Side-chain replacements in a minibinder against a Tle cognate immunity protein

The starting design is a 73-residue minibinder with three helices, and it has no reliably predicted position on its target, a Tle cognate immunity protein 4 C-terminal domain-containing protein from Chromobacteriaceae.

Target sequence, possibly a single domain: MKAWLSMALLAATAPALADEALTPQALEELVQCASFERYQALQPALLDVVFDKGPDWIRKNERASTLGVYAYDLKRPIRVFGAETTRLALHKEYVSVPLPSGWTMAEAASRLRLKRAPIKAAEQHYRFVGNDGPMLSAYEMPANPLAALLGAPQGEPLRYLGCSYNGASEETFLSVAAQADEMMQKARGDMERMLRDVAKPSEDQ

Starting design: ITEEQIKELDKLFDLIIKYKEKGGNPDDEDSKKILKEIKEAVKEILKFKFTKAEKAQIFFAFILLEFFFFFFL

Predicted structure:
Amino acid sequence: MKAWLSMALLAATAPALADEALTPQALEELVQCASFERYQALQPALLDVVFDKGPDWIRKNERASTLGVYAYDLKRPIRVFGAETTRLALHKEYVSVPLPSGWTMAEAASRLRLKRAPIKAAEQHYRFVGNDGPMLSAYEMPANPLAALLGAPQGEPLRYLGCSYNGASEETFLSVAAQADEMMQKARGDMERMLRDVAKPSEDQ
Amino acid sequence: ITEEQIKELDKLFDLIIKYKEKGGNPDDEDSKKILKEIKEAVKEILKFKFTKAEKAQIFFAFILLEFFFFFFL
């Protein structure tokens, strides 16, 4: 009983239980891989944005959003990596912005000392901040990945620059990345074989 | 598979992503709202009457997308 009462009193008086606000500076810090602690403190506010409960200055942009990648217009610009932007992209544990206008992936990798991930199917450049810190990344996402897998036209790939707060070690990231092409080839082959089998005339027709 | 059909499938997969990001707890109010939207999206998709080949293709496409969005990176 004493522990419950003490926790209730601390919760009622502690400002740390109030949501941390998503300010332009907070987004600048997150996009630039400030820390896991900063991300954890702001994660409830980020989830609110994803579920359309965010502050008015962060507005969802449906046209710029792709499958699983949620784009937002910022009424107050942010400055990250020496460039100003009014666009934020959220997906999984990534907090990103579009690659700055006029940058190539090679230029981003050179400026930010990024390494190429061992993935042939998609272009991703990365660098872990500190030992097991968050992962700074410049990467491509398909504009319409479902359309590509279903044999329909897709647009140009979209390019992003930001930070992953996934928490995976560099060893784990590289291990998964090294398997990605093989897993995709196997899954594609299995799909193609199954589609050929289903397309054959039925014997009990 | 038509552009219109892909648009509706995109809606369904996006809702599944959001449901998993919320933790997939059916007692949560946001999760209940997403489940209701998933049910409505499935109803729209069933109107297309996909062939067995198309259903298989969609199934594997969703598995591949889930790999990229939830199990990789």

Nothing here is measured in a laboratory: every structure is computed, and every outcome is judged from the predicted interface. Each variant is built from and compared with the reference, the best design up to that point. All replacements are in the binder.

1. The first variant, I17M+F69Y, changes helices 1 and 3 of the starting design, where neither original residue has dependable contacts. Predicted affinity decreases. The binder still has no settled position, so the structure cannot show whether the flexible methionine or the added hydroxyl is responsible. Both replacements are dropped.

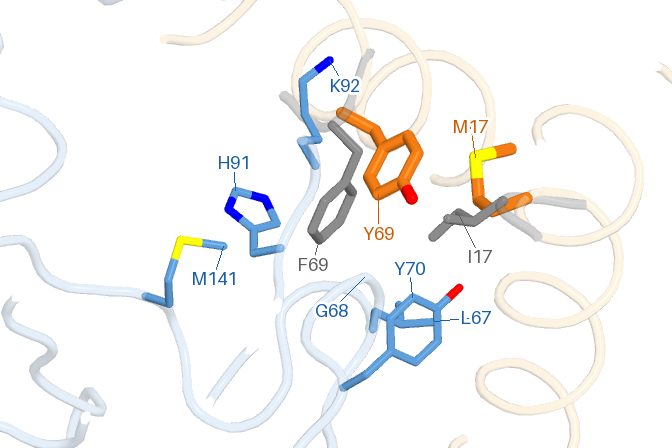
I17M and F69Y near target Leu67, Tyr70, His91 and Met141, with old side chains in gray, new ones in orange and target residues in blue. Dashes in these pictures mark polar contacts in a single prediction; only those that persist from model to model count as bonds in the text.

2. Q57K+F68K puts two positive charges on helix 3, in place of an amide and an aromatic ring with no assignable partners. Predicted affinity is essentially unchanged, and the reference stays. Since neither design docks convincingly, this says little about what these positions need in a formed interface.

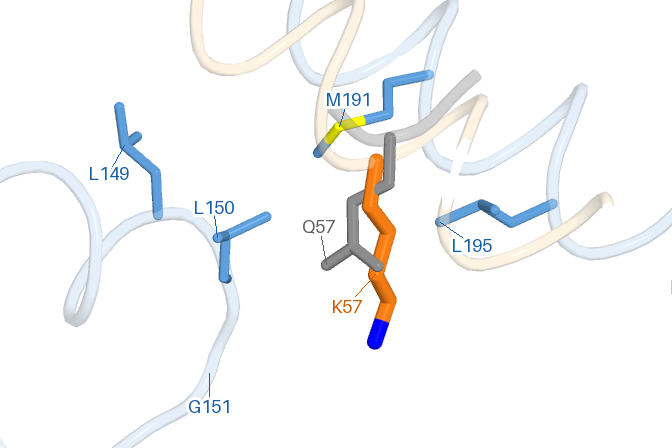
Q57K beside target Leu149, Leu150, Met191 and Leu195.

3. A56F+F70L adds a ring early in helix 3 and removes one near its end, again with no known contacts beforehand. There is no clear change in predicted affinity. The variant does take up a definite position, with Phe56 against target Met194 and Val198 and Leu70 grazing target Lys92. These contacts bring no evident advantage, and the pair is not kept.

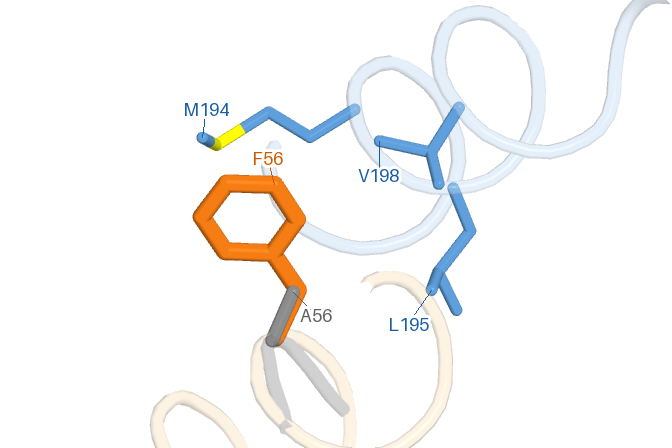
A56F with target Met194, Leu195 and Val198.

4. In D14Y+F69K, an acid on helix 1 becomes aromatic and a ring on helix 3 becomes a lysine, both at sites with undefined partners. Predicted affinity decreases, so the starting design remains the reference. No trustworthy arrangement emerges to explain the loss.

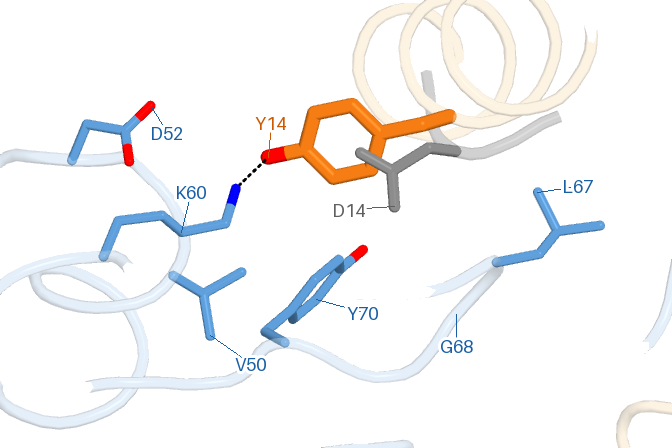
D14Y among target Val50, Lys60, Leu67 and Tyr70.

5. F69H+L73W makes position 69 more polar and enlarges the terminal residue of the still unplaced binder. The result is a decrease in predicted affinity, and the variant is set aside. Its placement is also uncertain. Every decrease so far involves Phe69, which suggests that this residue matters, although a second replacement accompanies it each time.

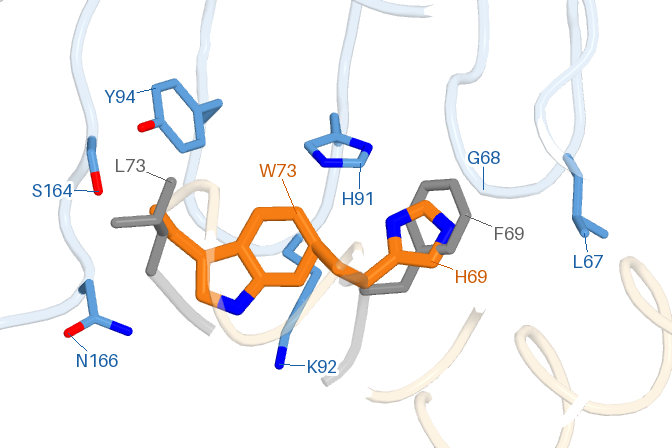
F69H and L73W near target Leu67, His91, Lys92, Tyr94 and Asn166.

6. Q57Y+F72Y introduces tyrosines in helix 3 and the loop after it, where the original contacts are unknown. Predicted affinity decreases, and neither is retained. Without a credible complex, the cause remains open.

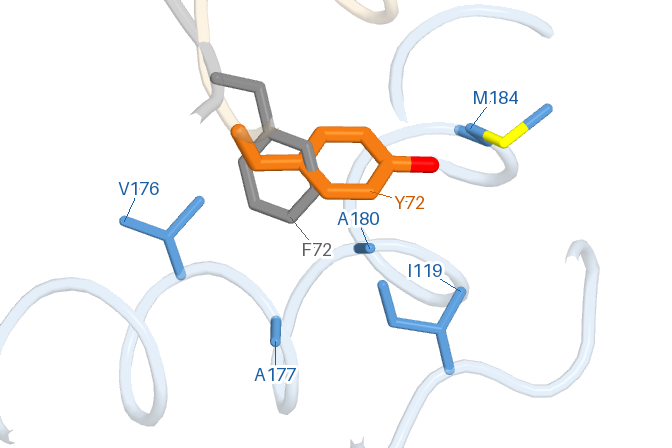
F72Y with target Ile119, Val176, Ala177, Ala180 and Met184.

7. D10S+L65A shortens one side chain on helix 1 and another on helix 3, neither with established partners. Predicted affinity holds about level, leaving the reference as it is. The binder remains unplaced, so there may be little interface for the trimming to disturb.

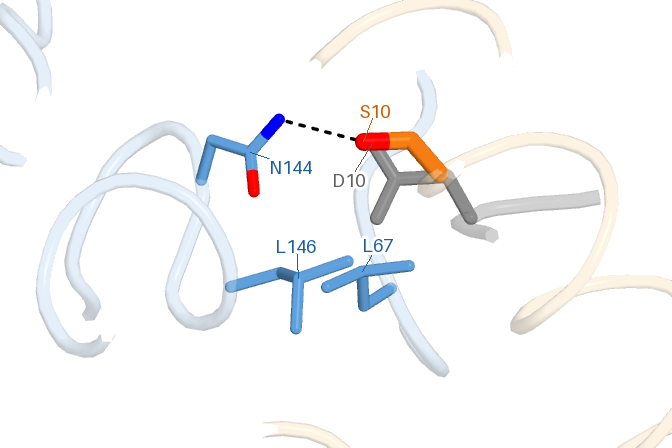
D10S near target Leu67, Asn144 and Leu146.

8. F13L+F67I exchanges two phenylalanines of undefined contacts, on helices 1 and 3, for smaller aliphatic residues. Predicted affinity increases, and this variant becomes the reference. The binder now docks in a defined way: Leu13 rests on target Leu67, and Ile67 meets Ala180, Met183 and Met184 along a target helix. Compact hydrophobic groups may fit these surfaces better than rings, though the two contributions cannot be separated.

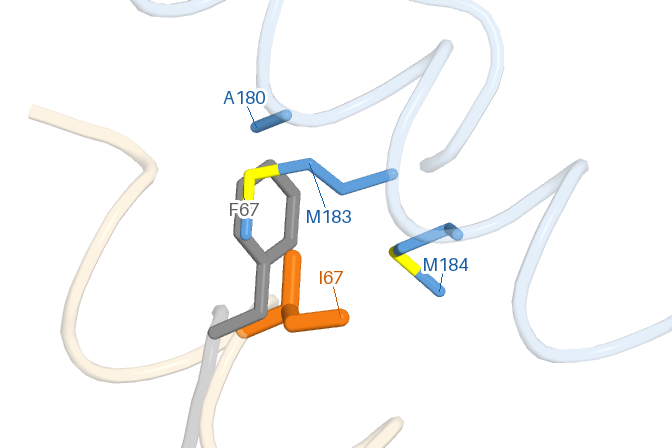
F67I against target Ala180, Met183 and Met184.

9. A56I+L64I alters two residues on helix 3. Ala56 touches target Met194, while Leu64 lies among target Leu149, Met184, Ala187 and Arg188. Predicted affinity increases greatly, and both replacements are carried forward. Ile56 now reaches target Leu195 as well, and Ile64 keeps the leucine's partners. Elsewhere, binder Phe60 gains contact with target Ala187, while binder Gln57 loses a hydrogen bond to the backbone of target Leu149 and its contact with target Leu150. A closer nonpolar fit between the helices is a plausible cause, and either isoleucine could be responsible.

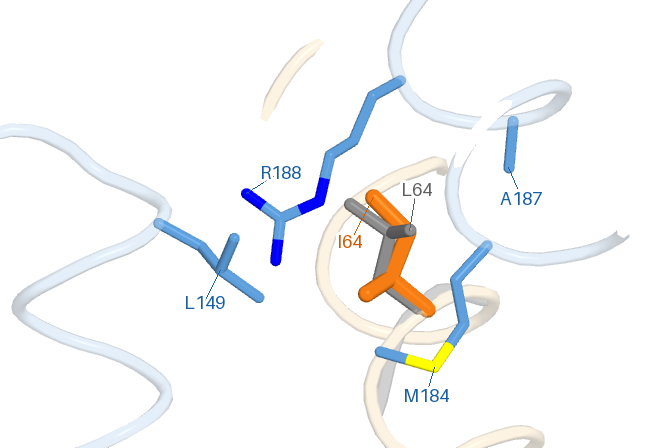
L64I among target Leu149, Met184, Ala187 and Arg188.

10. K18R+F68P changes helices 1 and 3. Lys18 lies against target Tyr70 and hydrogen-bonds to the backbone of target Val50, close to the like charge of target Lys60. Phe68 contacts target Ala121, Ala122, Met141, Pro142 and Met184. Predicted affinity decreases, and the variant is discarded. Arg18 keeps the hydrogen bond and the nearby charge but leaves target Tyr70, which also loses its hydrogen bond to binder Asp14. Pro68 only brushes target Val176. In a docked binder, losing this ring is probably costly, and proline can also distort a helix, but the arginine may share the blame.

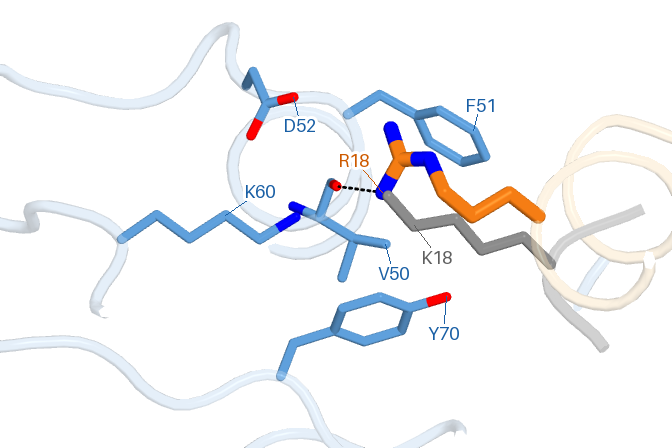
K18R beside target Val50, Phe51, Lys60 and Tyr70.

11. E21V+I56G replaces Glu21 on helix 1, which skims target Val50, Gly68, Tyr70 and Lys92, and Ile56, which rests on target Met194 and Leu195. Predicted affinity stays about the same, so the reference is retained. Val21 makes marginal contact with target Leu47, as Gly56 does with target Met194, while binder Gln57 regains its contacts with target Leu149 and Leu150. That recovery may offset the lost packing. Alternatively, position 56 may matter little, which would point to L64I in variant 9.

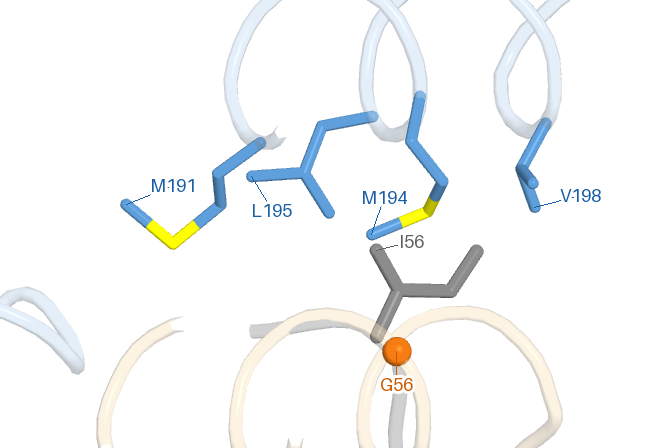
I56G with target Met191, Met194, Leu195 and Val198.

12. L13N+F69H puts polar groups at two positions that both touch target Leu67. Phe69 also contacts target Gly68 and Met141, and its backbone hydrogen-bonds to target Lys92. Predicted affinity decreases sharply, and the pair is rejected. The binder can no longer be placed reliably. The patch around target Leu67 probably needs hydrophobic cover, consistent with variants 4 and 5, although neither replacement is tested alone.

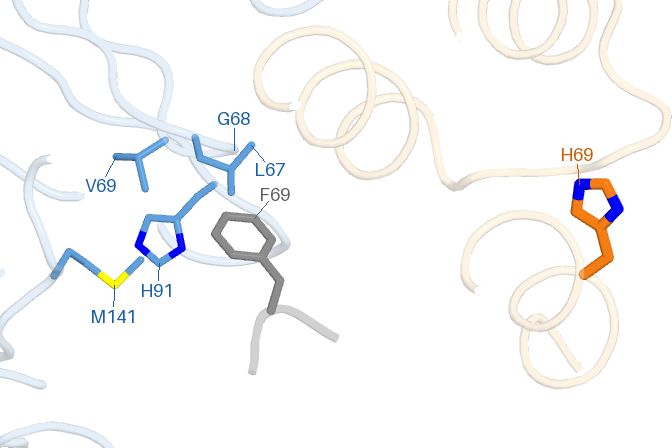
F69H, overlaid on the reference's pose, near target Leu67, Gly68, His91 and Met141.

13. E21L+F60Y changes the lightly engaged Glu21 together with Phe60, whose ring on helix 3 lies across target Ala187, Asp190, Met191 and Met194. An increase in predicted affinity makes this the new reference. Tyr60 keeps the same neighbors, Leu21 only grazes target Leu47, Val50, Tyr70 and Lys92, and binder Lys18 and Phe70 each lose a hydrogen bond. The contacts do not explain the gain. A hydroxyl may suit the polar edge at target Asp190, or leucine may suit its largely nonpolar surroundings.

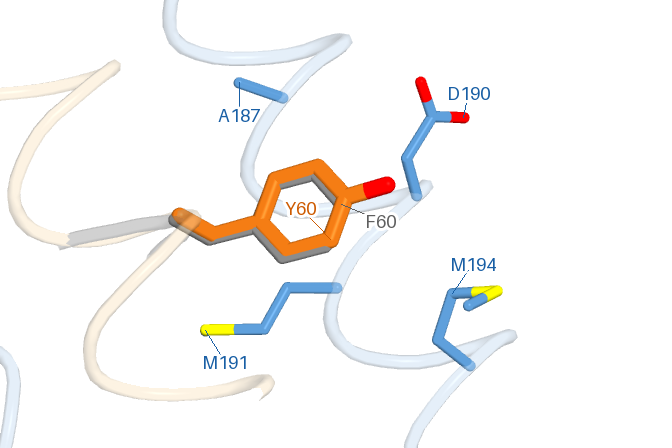
F60Y against target Ala187, Asp190, Met191 and Met194.

14. F69Y+F71Y adds hydroxyls to two rings late in helix 3. Phe69 now contacts target Leu67, His91 and Met141, and Phe71 touches target Met183. Little happens to predicted affinity, and the phenylalanines stay. Both tyrosines preserve these contacts, and Tyr69 adds a hydrogen bond to the backbone of target Leu67, which may merely repay the cost of taking the hydroxyl out of water. Tyrosine is thus tolerated here, so the loss in variant 1 may reflect I17M or the different background.

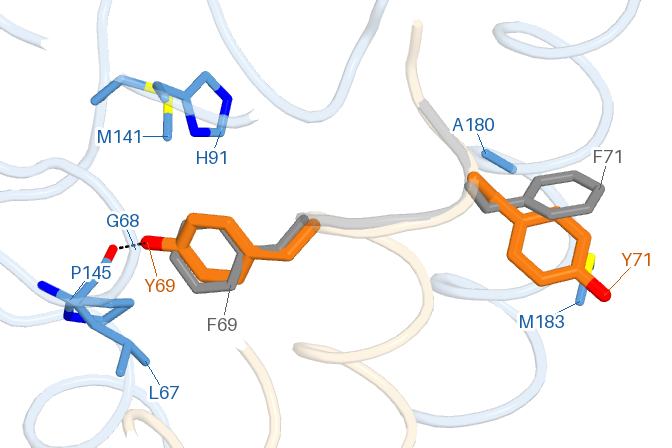
F69Y and F71Y near target Leu67, His91, Met141 and Met183.

15. D10E+L73N lengthens Asp10, which scarcely reaches target Leu67 and Leu146, and makes the last residue polar. Leu73 sits against target Asn166, Thr172, Phe173 and Val176, with its backbone hydrogen-bonded to target Tyr94. Predicted affinity is about equal to that of the reference, which stands. Glu10 now lies against target Leu146. Asn73 keeps the backbone bond and trades contact with target Thr172 and Val176 for a hydrogen bond to target Ser164, so gains and losses may cancel.

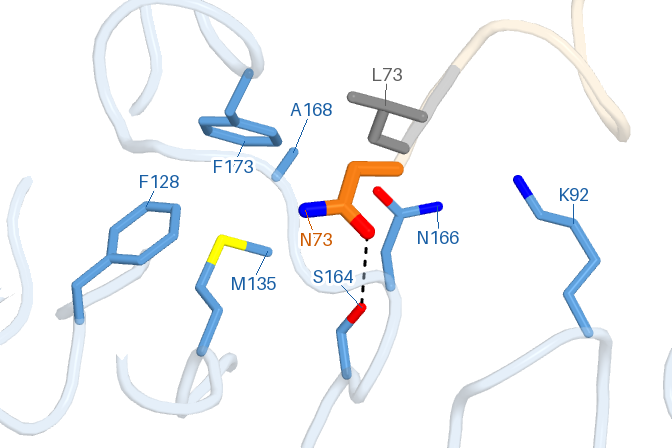
L73N among target Lys92, Ser164, Asn166 and Phe173.

16. K22E+I67Y reverses the charge of Lys22, which lies on target Leu47 and Phe51, and enlarges Ile67, which meets target Ala180, Met183 and Met184. A large decrease in predicted affinity follows, and neither replacement is kept. Glu22 loses target Leu47 and Tyr67 loses target Ala180, while binder Lys18, Asp30 and Phe69 also give up contacts. A ring at position 67 may shift the whole binder, in keeping with variant 8, but the charge reversal could contribute too.

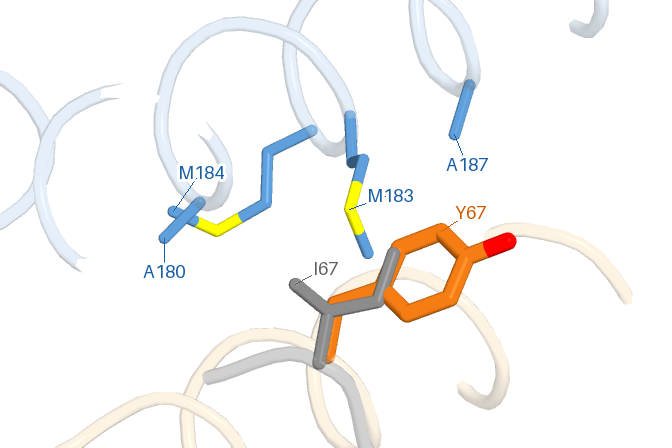
I67Y with target Ala180, Met183, Met184 and Ala187.

17. I1V+F70M shortens the N-terminal Ile1, which touches target Leu150, and replaces Phe70, which is only just within reach of target Lys92. Predicted affinity shows no real change, and the variant is not adopted. Val1 largely withdraws from target Leu150, and the backbone of Met70 hydrogen-bonds to target Lys92. Both side chains appear peripheral.

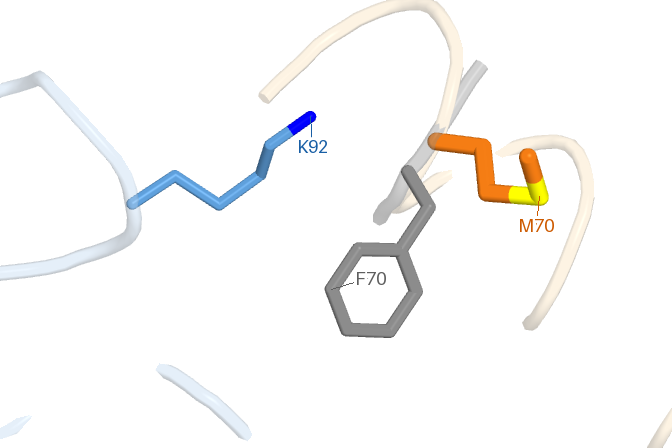
F70M beside target Lys92.

The best design overall is variant 13, which carries F13L+E21L+A56I+F60Y+L64I+F67I. Its predicted affinity is far above that of the starting design, and its interface is modelled with confidence.

Final design: ITEEQIKELDKLLDLIIKYKLKGGNPDDEDSKKILKEIKEAVKEILKFKFTKAEKIQIFYAFIILEIFFFFFL

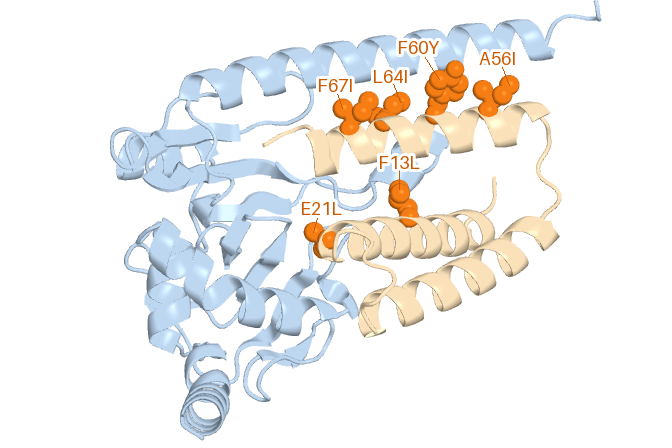
The whole final complex, with the target in pale blue, the binder in pale orange and the side chains that differ from the start as orange spheres.

The predictions favor a long hydrophobic face on binder helix 3, laid against the target helix that runs through Ala180 to Val198. The best combination has isoleucines at binder positions 64 and 67 and tyrosine at 60, with isoleucine at the more forgiving position 56. Binder Phe68 fills the site around target Ala121, Met141 and Met184, while Leu13 and a phenylalanine or tyrosine at 69 cover target Leu67. On the flank, binder Asp14 hydrogen-bonds to target Tyr70, and binder Asp30 forms a salt bridge with target Lys53. At the binder's tail, Phe72 and Leu73 add nonpolar contacts and use their backbones to bond to target Lys92 and Tyr94.

Binder positions 1, 10, 70, 71 and 73 accept the changes tried in the docked design. The predictions disfavor small polar or charged residues at 13 and 69, proline at 68 and an aromatic ring at 67, and possibly arginine at 18 and glutamate at 22. Because the replacements come in pairs, each preference for a single position remains an inference.